# Side-chain recognition between a minibinder and an ABC transporter ATP-binding protein

The target is an ABC transporter ATP-binding protein from Shouchella.

Target sequence: MKAIETVDLTKHYSTHIAVNQLNLSIKEGELFALLGLNGAGKTTVINMLTTVLSPTSGEATIHHVSIQTNPQQIKPLIGVSPQESAVAPNLTVKENILLLATIYGASNKEATKQCNQILLQLDLQKERTKKAKHLSGGMMRRLSMGMALVTKPNVLFLDEPTAGVDVIARRELWNVINELKGSMTIVLTTHHMEEADALADRVGIMANGQLIKTGTPAELKKQKHTHSLEDAFVSFVQLEEGYE

Starting binder sequence: DEEEERVREVIEKIIKQIKGNLDVSHMEIIFYYFKLKYGDNPSLLELVLKLLIKYYRKSKKRK

Here is the predicted structure of the unmutated complex.
Amino acid sequence: MKAIETVDLTKHYSTHIAVNQLNLSIKEGELFALLGLNGAGKTTVINMLTTVLSPTSGEATIHHVSIQTNPQQIKPLIGVSPQESAVAPNLTVKENILLLATIYGASNKEATKQCNQILLQLDLQKERTKKAKHLSGGMMRRLSMGMALVTKPNVLFLDEPTAGVDVIARRELWNVINELKGSMTIVLTTHHMEEADALADRVGIMANGQLIKTGTPAELKKQKHTHSLEDAFVSFVQLEEGYE
Amino acid sequence: DEEEERVREVIEKIIKQIKGNLDVSHMEIIFYYFKLKYGDNPSLLELVLKLLIKYYRKSKKRK
Repeated sequence: MKAIETVDLTKHYSTHIAVNQLNLSIKEGELFALLGLNGAGKTTVINMLTTVLSPTSGEATIHHVSIQTNPQQIKPLIGVSPQESAVAPNLTVKENILLLATIYGASNKEATKQCNQILLQLDLQKERTKKAKHLSGGMMRRLSMGMALVTKPNVLFLDEPTAGVDVIARRELWNVINELKGSMTIVLTTHHMEEADALADRVGIMANGQLIKTGTPAELKKQKHTHSLEDAFVSFVQLEEGYE
Repeated sequence: DEEEERVREVIEKIIKQIKGNLDVSHMEIIFYYFKLKYGDNPSLLELVLKLLIKYYRKSKKRK
């Protein structure tokens, strides 16, 4: 079953084409990584799929629900952890999760139950009474991810989930993401080739607003006869740019 | 209407939860999540903003 499908999904800004005729298919339960340099169009794709941004043309569905004709039906299916962590800095870890549970209509009892479950998933139970501003960068990213889980989404969008964190914190975030893979569809964006290689079931290489190639990390490396996804990425992007 | 009353109730619960600790950064985060939930209903988002500003002003007077 397909969790996400796009047909010529396009976004124009005045004189700039941010996403150009994107055709993408993601299966239920799959972790799919959009891999590309900054400015490739990754966040614009996430914003269209999450109904934050209307497409200029083309179509997309999430669990067979159109983002254009039924955006209100999309919202309960998805969770979003944005590139900049959307956490309230002077509220505690617990208070941030309860804030979002309350926004989505949970009773006090339901919100507390959700909070306890999410803290366990994120390995943040010891930090529950700590103000978010005192968290490490990696812990703050985990909290942002946890707030995206409050609605128990079918599809979780993670926009650059490990950007700006150190290597140890990145590995801790990878462990959390891997634990989530078994329970939902995950779409993540990244410009870190090692992250896509480590986490993704399939990778979509983006450059200049276009999806150039999709495949497993192993398939992409084999196709370009490389040992690293970074070398494969460079080869795919250089060929598309016409340097070859 | 029913959605407007629901929004008022939710914001009152949030203000109670944070015990008046409402600053500009918290207003931005709260509004972001309301926009994520209600993004294509500008009248509800306007109501959210009005209520947040109202409670922010009350918070400043008490402090």

All structures and binding changes described here are computational predictions rather than experimental observations.

## The contact faces of helices 1 and 2

The first mutant carries I18V in binder helix 1, where isoleucine rests against target L91. This variant will presumably bind on par with the starting design, which remains the current lead. Valine still reaches L91, so the extra carbon of isoleucine appears dispensable.

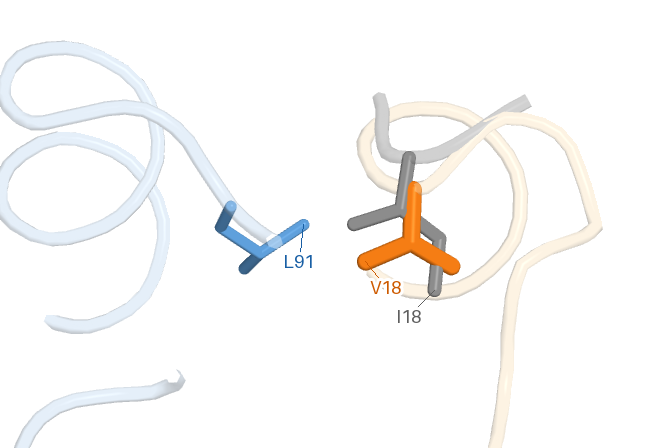
Binder mutation I18V beside target L91, with the old side chain in gray, the new one in orange and the target's residues in blue. In every panel, a dashed line is a polar contact in that particular model; some don't hold up in repeat predictions, and the text doesn't count them.

In binder helix 2, I30L alters a side chain that lies against target L99. Upon this mutation, the complex is predicted to form about as readily as before, and I30 stays. Leucine keeps the L99 contact, suggesting that either branching pattern suits this nonpolar spot.

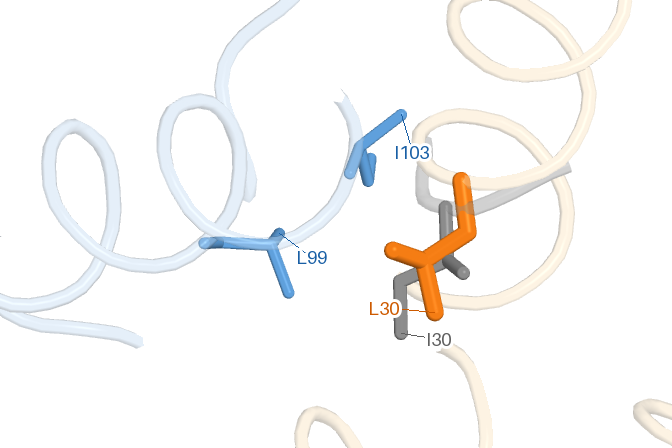
Binder mutation I30L with target L99 and I103.

K13R replaces a helix 1 lysine that touches target T102 and hydrogen-bonds to the backbone of target A106. Built from the current lead, the mutant is modelled as neither a stronger nor a weaker binder, and it is not retained. Arginine preserves both interactions, touches target S107 and adds a hydrogen bond to target N108. Such polar contacts may only repay the cost of displacing water and ordering a flexible side chain.

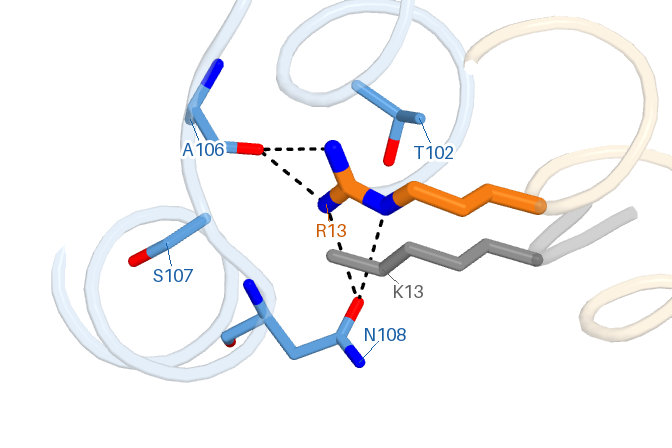
Binder mutation K13R with target T102, A106, S107 and N108.

Y33E changes a helix 2 tyrosine that nestles against target A86, L100 and M147 and hydrogen-bonds to the A86 backbone. With this mutation, the binder is predicted to engage the target far less readily, so Y33 stays. No reliable bound arrangement emerges. A likely explanation is that glutamate removes a broad ring and brings a charge to a largely nonpolar site.

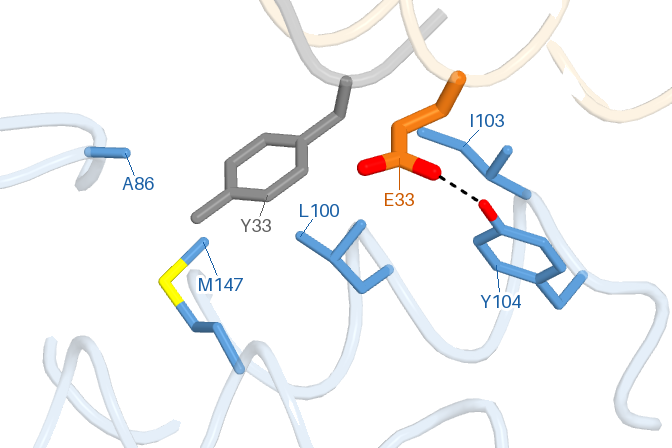
Binder mutation Y33E with target A86, L100, I103, Y104 and M147.

One helical turn earlier, I29W replaces an isoleucine lying along the target loop at A86, V87 and A88. Given this mutation, the model expects greatly diminished binding, and the current lead is unchanged. The binder can no longer be placed with confidence, perhaps because the indole is too bulky to fit between helix and loop.

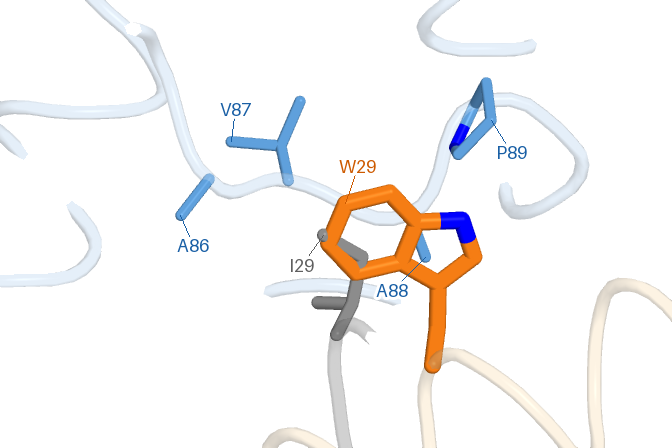
Binder mutation I29W with target A86, V87, A88 and P89.

## The end of helix 2 and the early turns of helix 1

K37L exchanges a binder lysine that leans on target Y104 and hydrogen-bonds to the backbone of target I103. With leucine in place, the target is expected to be held more tightly, and this mutant becomes the current lead. L37 keeps the Y104 contact and gives up the bond to I103, while its own backbone bonds to target Q72. Binder Y33 also gains contact with I103. A nonpolar residue here may let the helix settle more snugly on the target's hydrophobic surface.

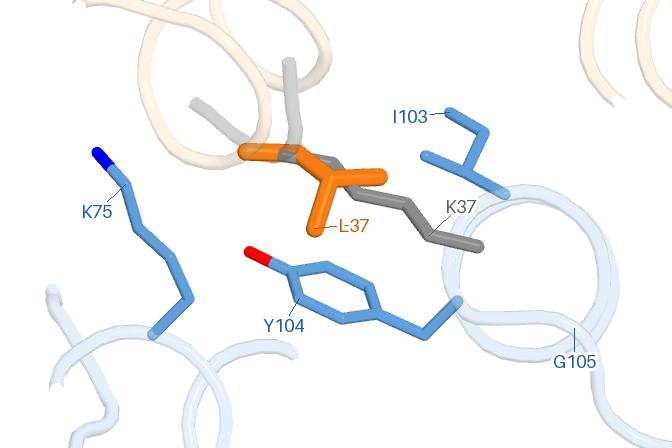
Binder mutation K37L with target K75, I103, Y104 and G105.

R8E reverses the charge of a helix 1 residue that has no lasting contact with the target. The mutant will presumably bind about as well as the current lead, and R8 is kept. Glutamate finds no steady partner either, which probably explains why so large a chemical change matters so little.

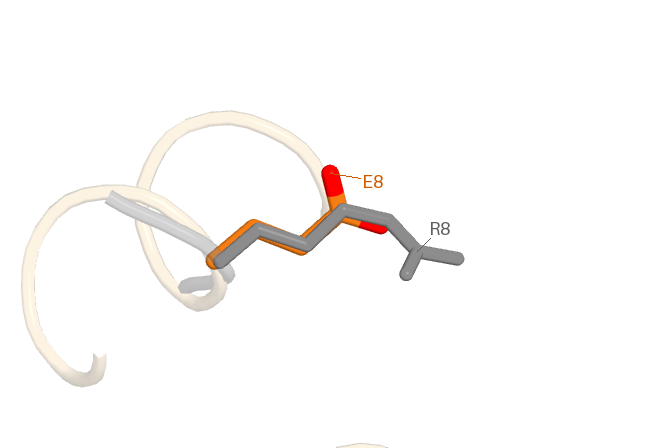
Binder mutation R8E, with no target residue near enough to be drawn.

## The middle of helix 2

Y33L puts an aliphatic side chain in place of the binder tyrosine, which now touches target A86, L100, I103 and M147 and bonds to the A86 backbone. Upon this mutation, the complex is predicted to form far less readily, and tyrosine is retained. The model settles on no convincing binding geometry. Hydrophobicity alone seems insufficient, since leucine lacks the reach, flat ring and hydroxyl of tyrosine.

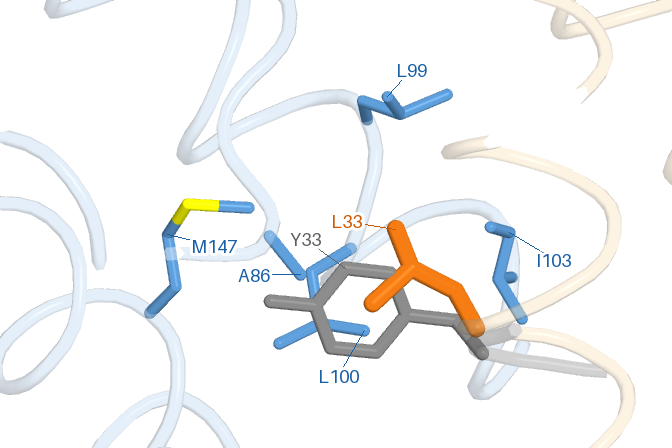
Binder mutation Y33L with target A86, L99, L100, I103 and M147.

I29E introduces a carboxylate where the current lead's isoleucine meets target A86 and V87. The resulting mutant is computed to be much the weaker binder and is set aside. Its position on the target is uncertain. Pressing a charge against these nonpolar loop residues would plausibly strip it of water without offering a compensating partner.

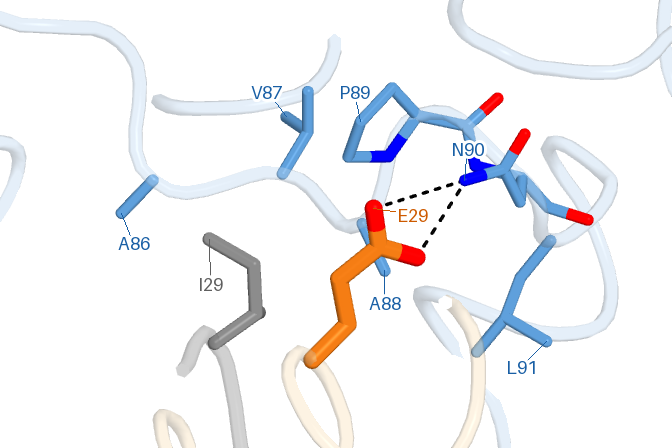
Binder mutation I29E with the target loop from A86 to L91.

Y32H substitutes a smaller ring for a binder tyrosine that spans target P82 and A86. Carrying histidine, the binder is expected to bind less readily, so Y32 remains. H32 touches A86 but no longer P82. Aromatic rings often stack favorably on proline, and losing that contact is a reasonable explanation.

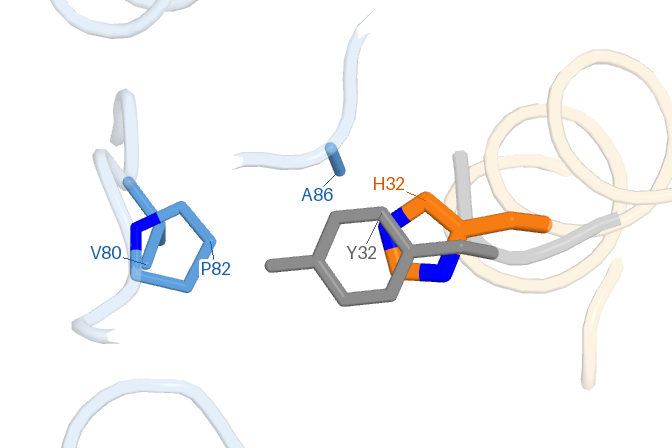
Binder mutation Y32H with target V80, P82 and A86.

I29V trims one carbon from the binder isoleucine that contacts target A86 and V87. Given this mutation, the model expects improved binding, and I29V joins K37L in the current lead. Valine keeps both contacts, while binder L37, two turns along, now reaches target I103. The smaller nonpolar side chain may allow helix 2 to seat better along its length.

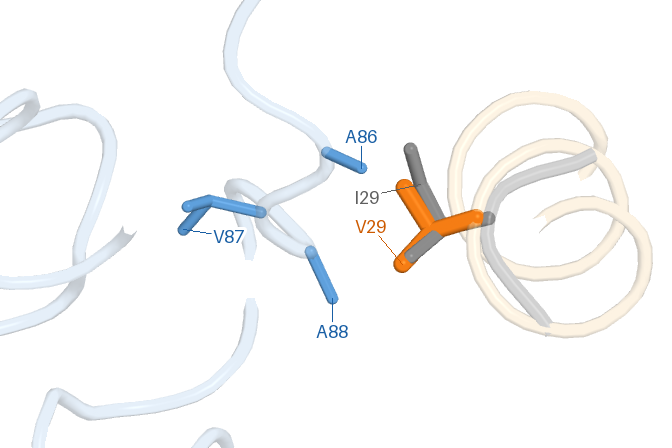
Binder mutation I29V with target A86, V87 and A88.

## Around target I103 and the loop after binder helix 2

L37Q places a polar amide where the binder's leucine lies against target I103 and Y104. Should it be adopted, the target is predicted to be held more weakly, so L37 stays. Glutamine retains only the Y104 contact, and binder Y33 also loses touch with I103. This supports the inference that leucine helps both binder residues close around the target isoleucine.

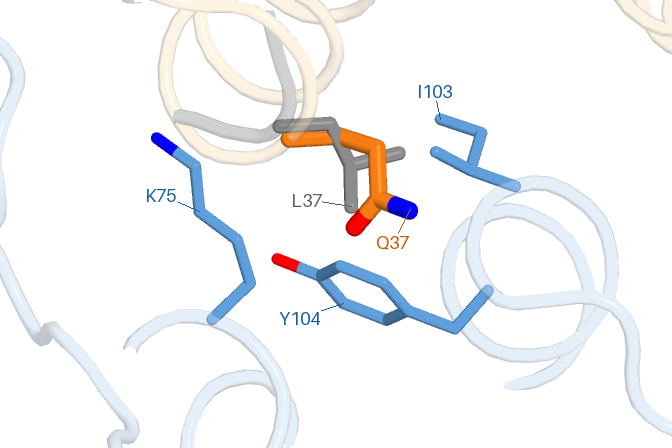
Binder mutation L37Q with target K75, I103 and Y104.

Y33K puts a flexible, positively charged chain in place of the binder tyrosine that bonds to the target's A86 backbone and contacts its A86, L100, I103 and M147. The mutant will presumably bind far more weakly than the current lead and is not carried forward. As with glutamate and leucine, no dependable complex is obtained. The common cause is probably the loss of tyrosine itself, although these mutants do not separate the role of its ring from that of its hydroxyl.

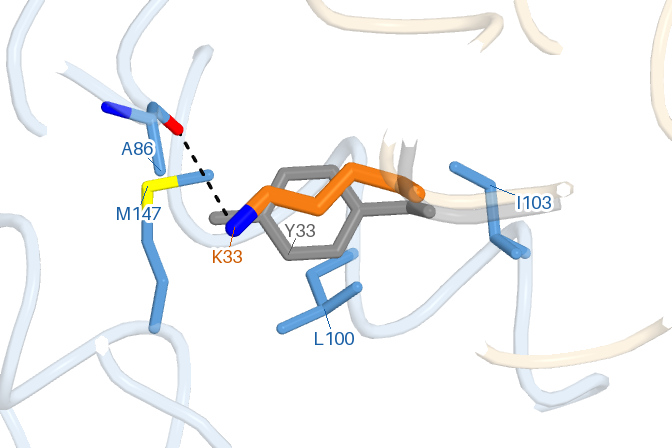
Binder mutation Y33K with target A86, L100, I103 and M147.

In the binder loop following helix 2, G39P replaces a glycine that only grazes target T51 and K75. Upon this mutation, the complex is modelled as forming less readily, and glycine is kept. Proline rests on T51 and binder L37 gains contact with K75, but the backbone of binder L36 loses its hydrogen bond to K75. Proline's restricted geometry may distort the end of the helix at a cost the added contacts cannot cover.

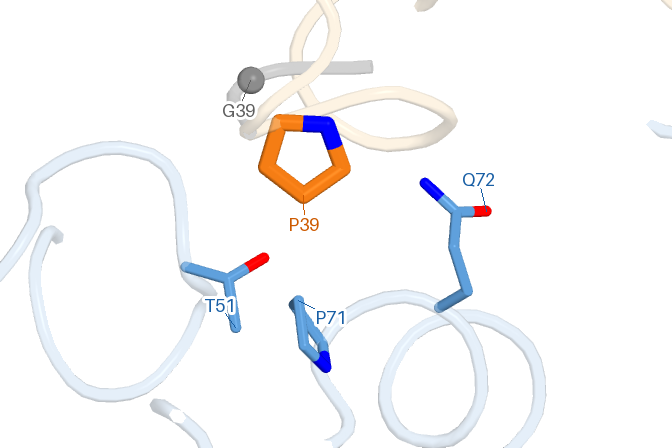
Binder mutation G39P with target T51, P71 and Q72.

V10F enlarges a helix 1 valine that lightly brushes target T102 and I103 in the current lead. So modified, the binder is predicted to bind less readily, and V10 stays. Phenylalanine reaches target G105, but binder K13 loses its bond to the target's A106 backbone and binder L37 parts from I103. The ring may wedge neighboring parts of the interface apart.

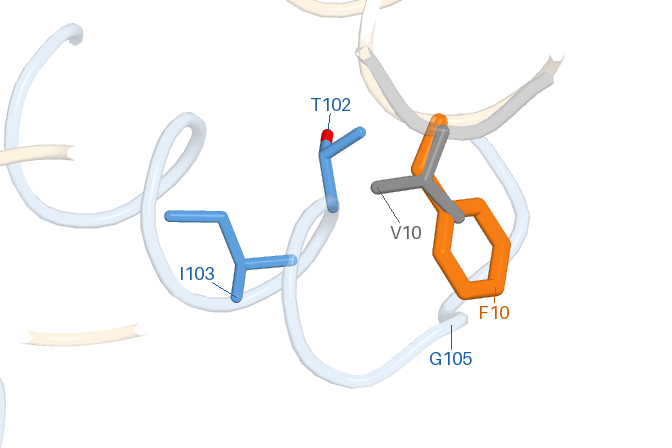
Binder mutation V10F with target T102, I103 and G105.

## Helix 2 from the target's A86–L91 loop to its Y104

H26T replaces a binder histidine that contacts target A88, N90 and L91 and hydrogen-bonds to the N90 backbone. Given this mutation, the model expects greatly improved binding, and the current lead becomes H26T/I29V/K37L. Threonine keeps the A88 and L91 contacts but loses both interactions with N90, while binder V29 gains contact with A88. A compact side chain may fit this loop more comfortably, though the contacts alone do not explain the size of the gain.

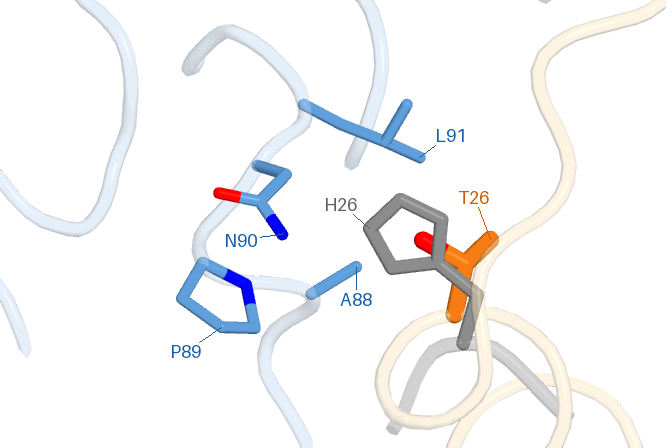
Binder mutation H26T with target A88, P89, N90 and L91.

V29F installs an aromatic ring where the binder's valine now touches target A86, V87 and A88. Should it be adopted, the target is expected to be held far more weakly, so valine remains. Phenylalanine keeps those contacts and extends to target L99 and M147, and binder S25 gains a hydrogen bond to target N90. These additions do not account for the outcome. Taken with the tryptophan and valine results, it suggests that bulk at position 29 strains the fit even when it touches more of the target.

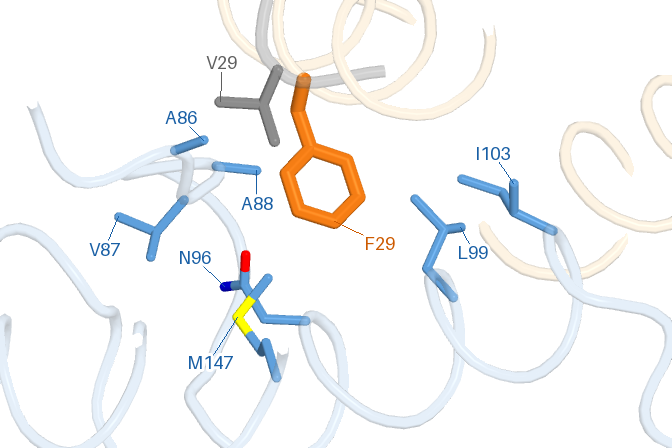
Binder mutation V29F with target A86, V87, A88, N96, L99, I103 and M147.

L37K restores the original lysine where the binder's leucine now contacts target K75, I103 and Y104. Upon this reversion, the target is predicted to be held more weakly, and L37 is kept. Lysine recovers its hydrogen bond to the I103 backbone but packs only against Y104, and binder Y33 loses its I103 contact. Nonpolar packing here again seems worth more than the polar bond.

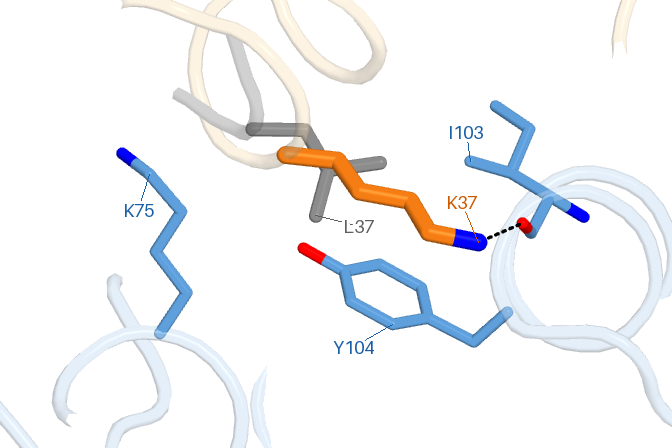
Binder mutation L37K with target K75, I103 and Y104.

## The interface as a whole

The best design overall is H26T/I29V/K37L. It is predicted to bind far better than the starting design, and its interface is modelled with confidence.

Final binder sequence: DEEEERVREVIEKIIKQIKGNLDVSTMEVIFYYFKLLYGDNPSLLELVLKLLIKYYRKSKKRK

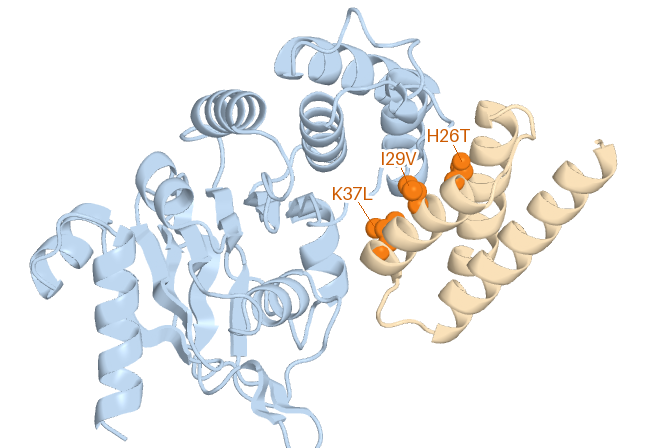
The whole final complex, with the target in pale blue, the binder in pale orange and the side chains changed by H26T/I29V/K37L as orange spheres.

The predictions favor a binder whose second helix fits closely against the target's A86–L91 loop and the nonpolar surface formed by its L99, L100, I103, Y104 and M147. Binder position 33 calls for tyrosine, which combines broad packing with a hydrogen bond to the target backbone; glutamate, lysine and leucine all fall far short. At binder position 32, tyrosine reaches target P82 and is preferred to histidine. Facing the loop, compact side chains fare best, with threonine at 26 and valine at 29. At 37, leucine is favored over lysine or glutamine, apparently for its packing around target I103.

Other binder residues surround this core. I14 and F34 touch target I103, while Q17, D23 and D40 hydrogen-bond to target T102, N90 and Q72, respectively, though no mutant tests their importance. Conservative mutations at binder positions 13, 18 and 30 leave predicted binding about the same, as does charge reversal at 8.

The predictions argue against large rings or a negative charge at binder position 29, a bulky ring at 10 and proline at 39. Against this target, they favor side chains that fit the available space and preserve their neighbors' packing over those that merely add contacts.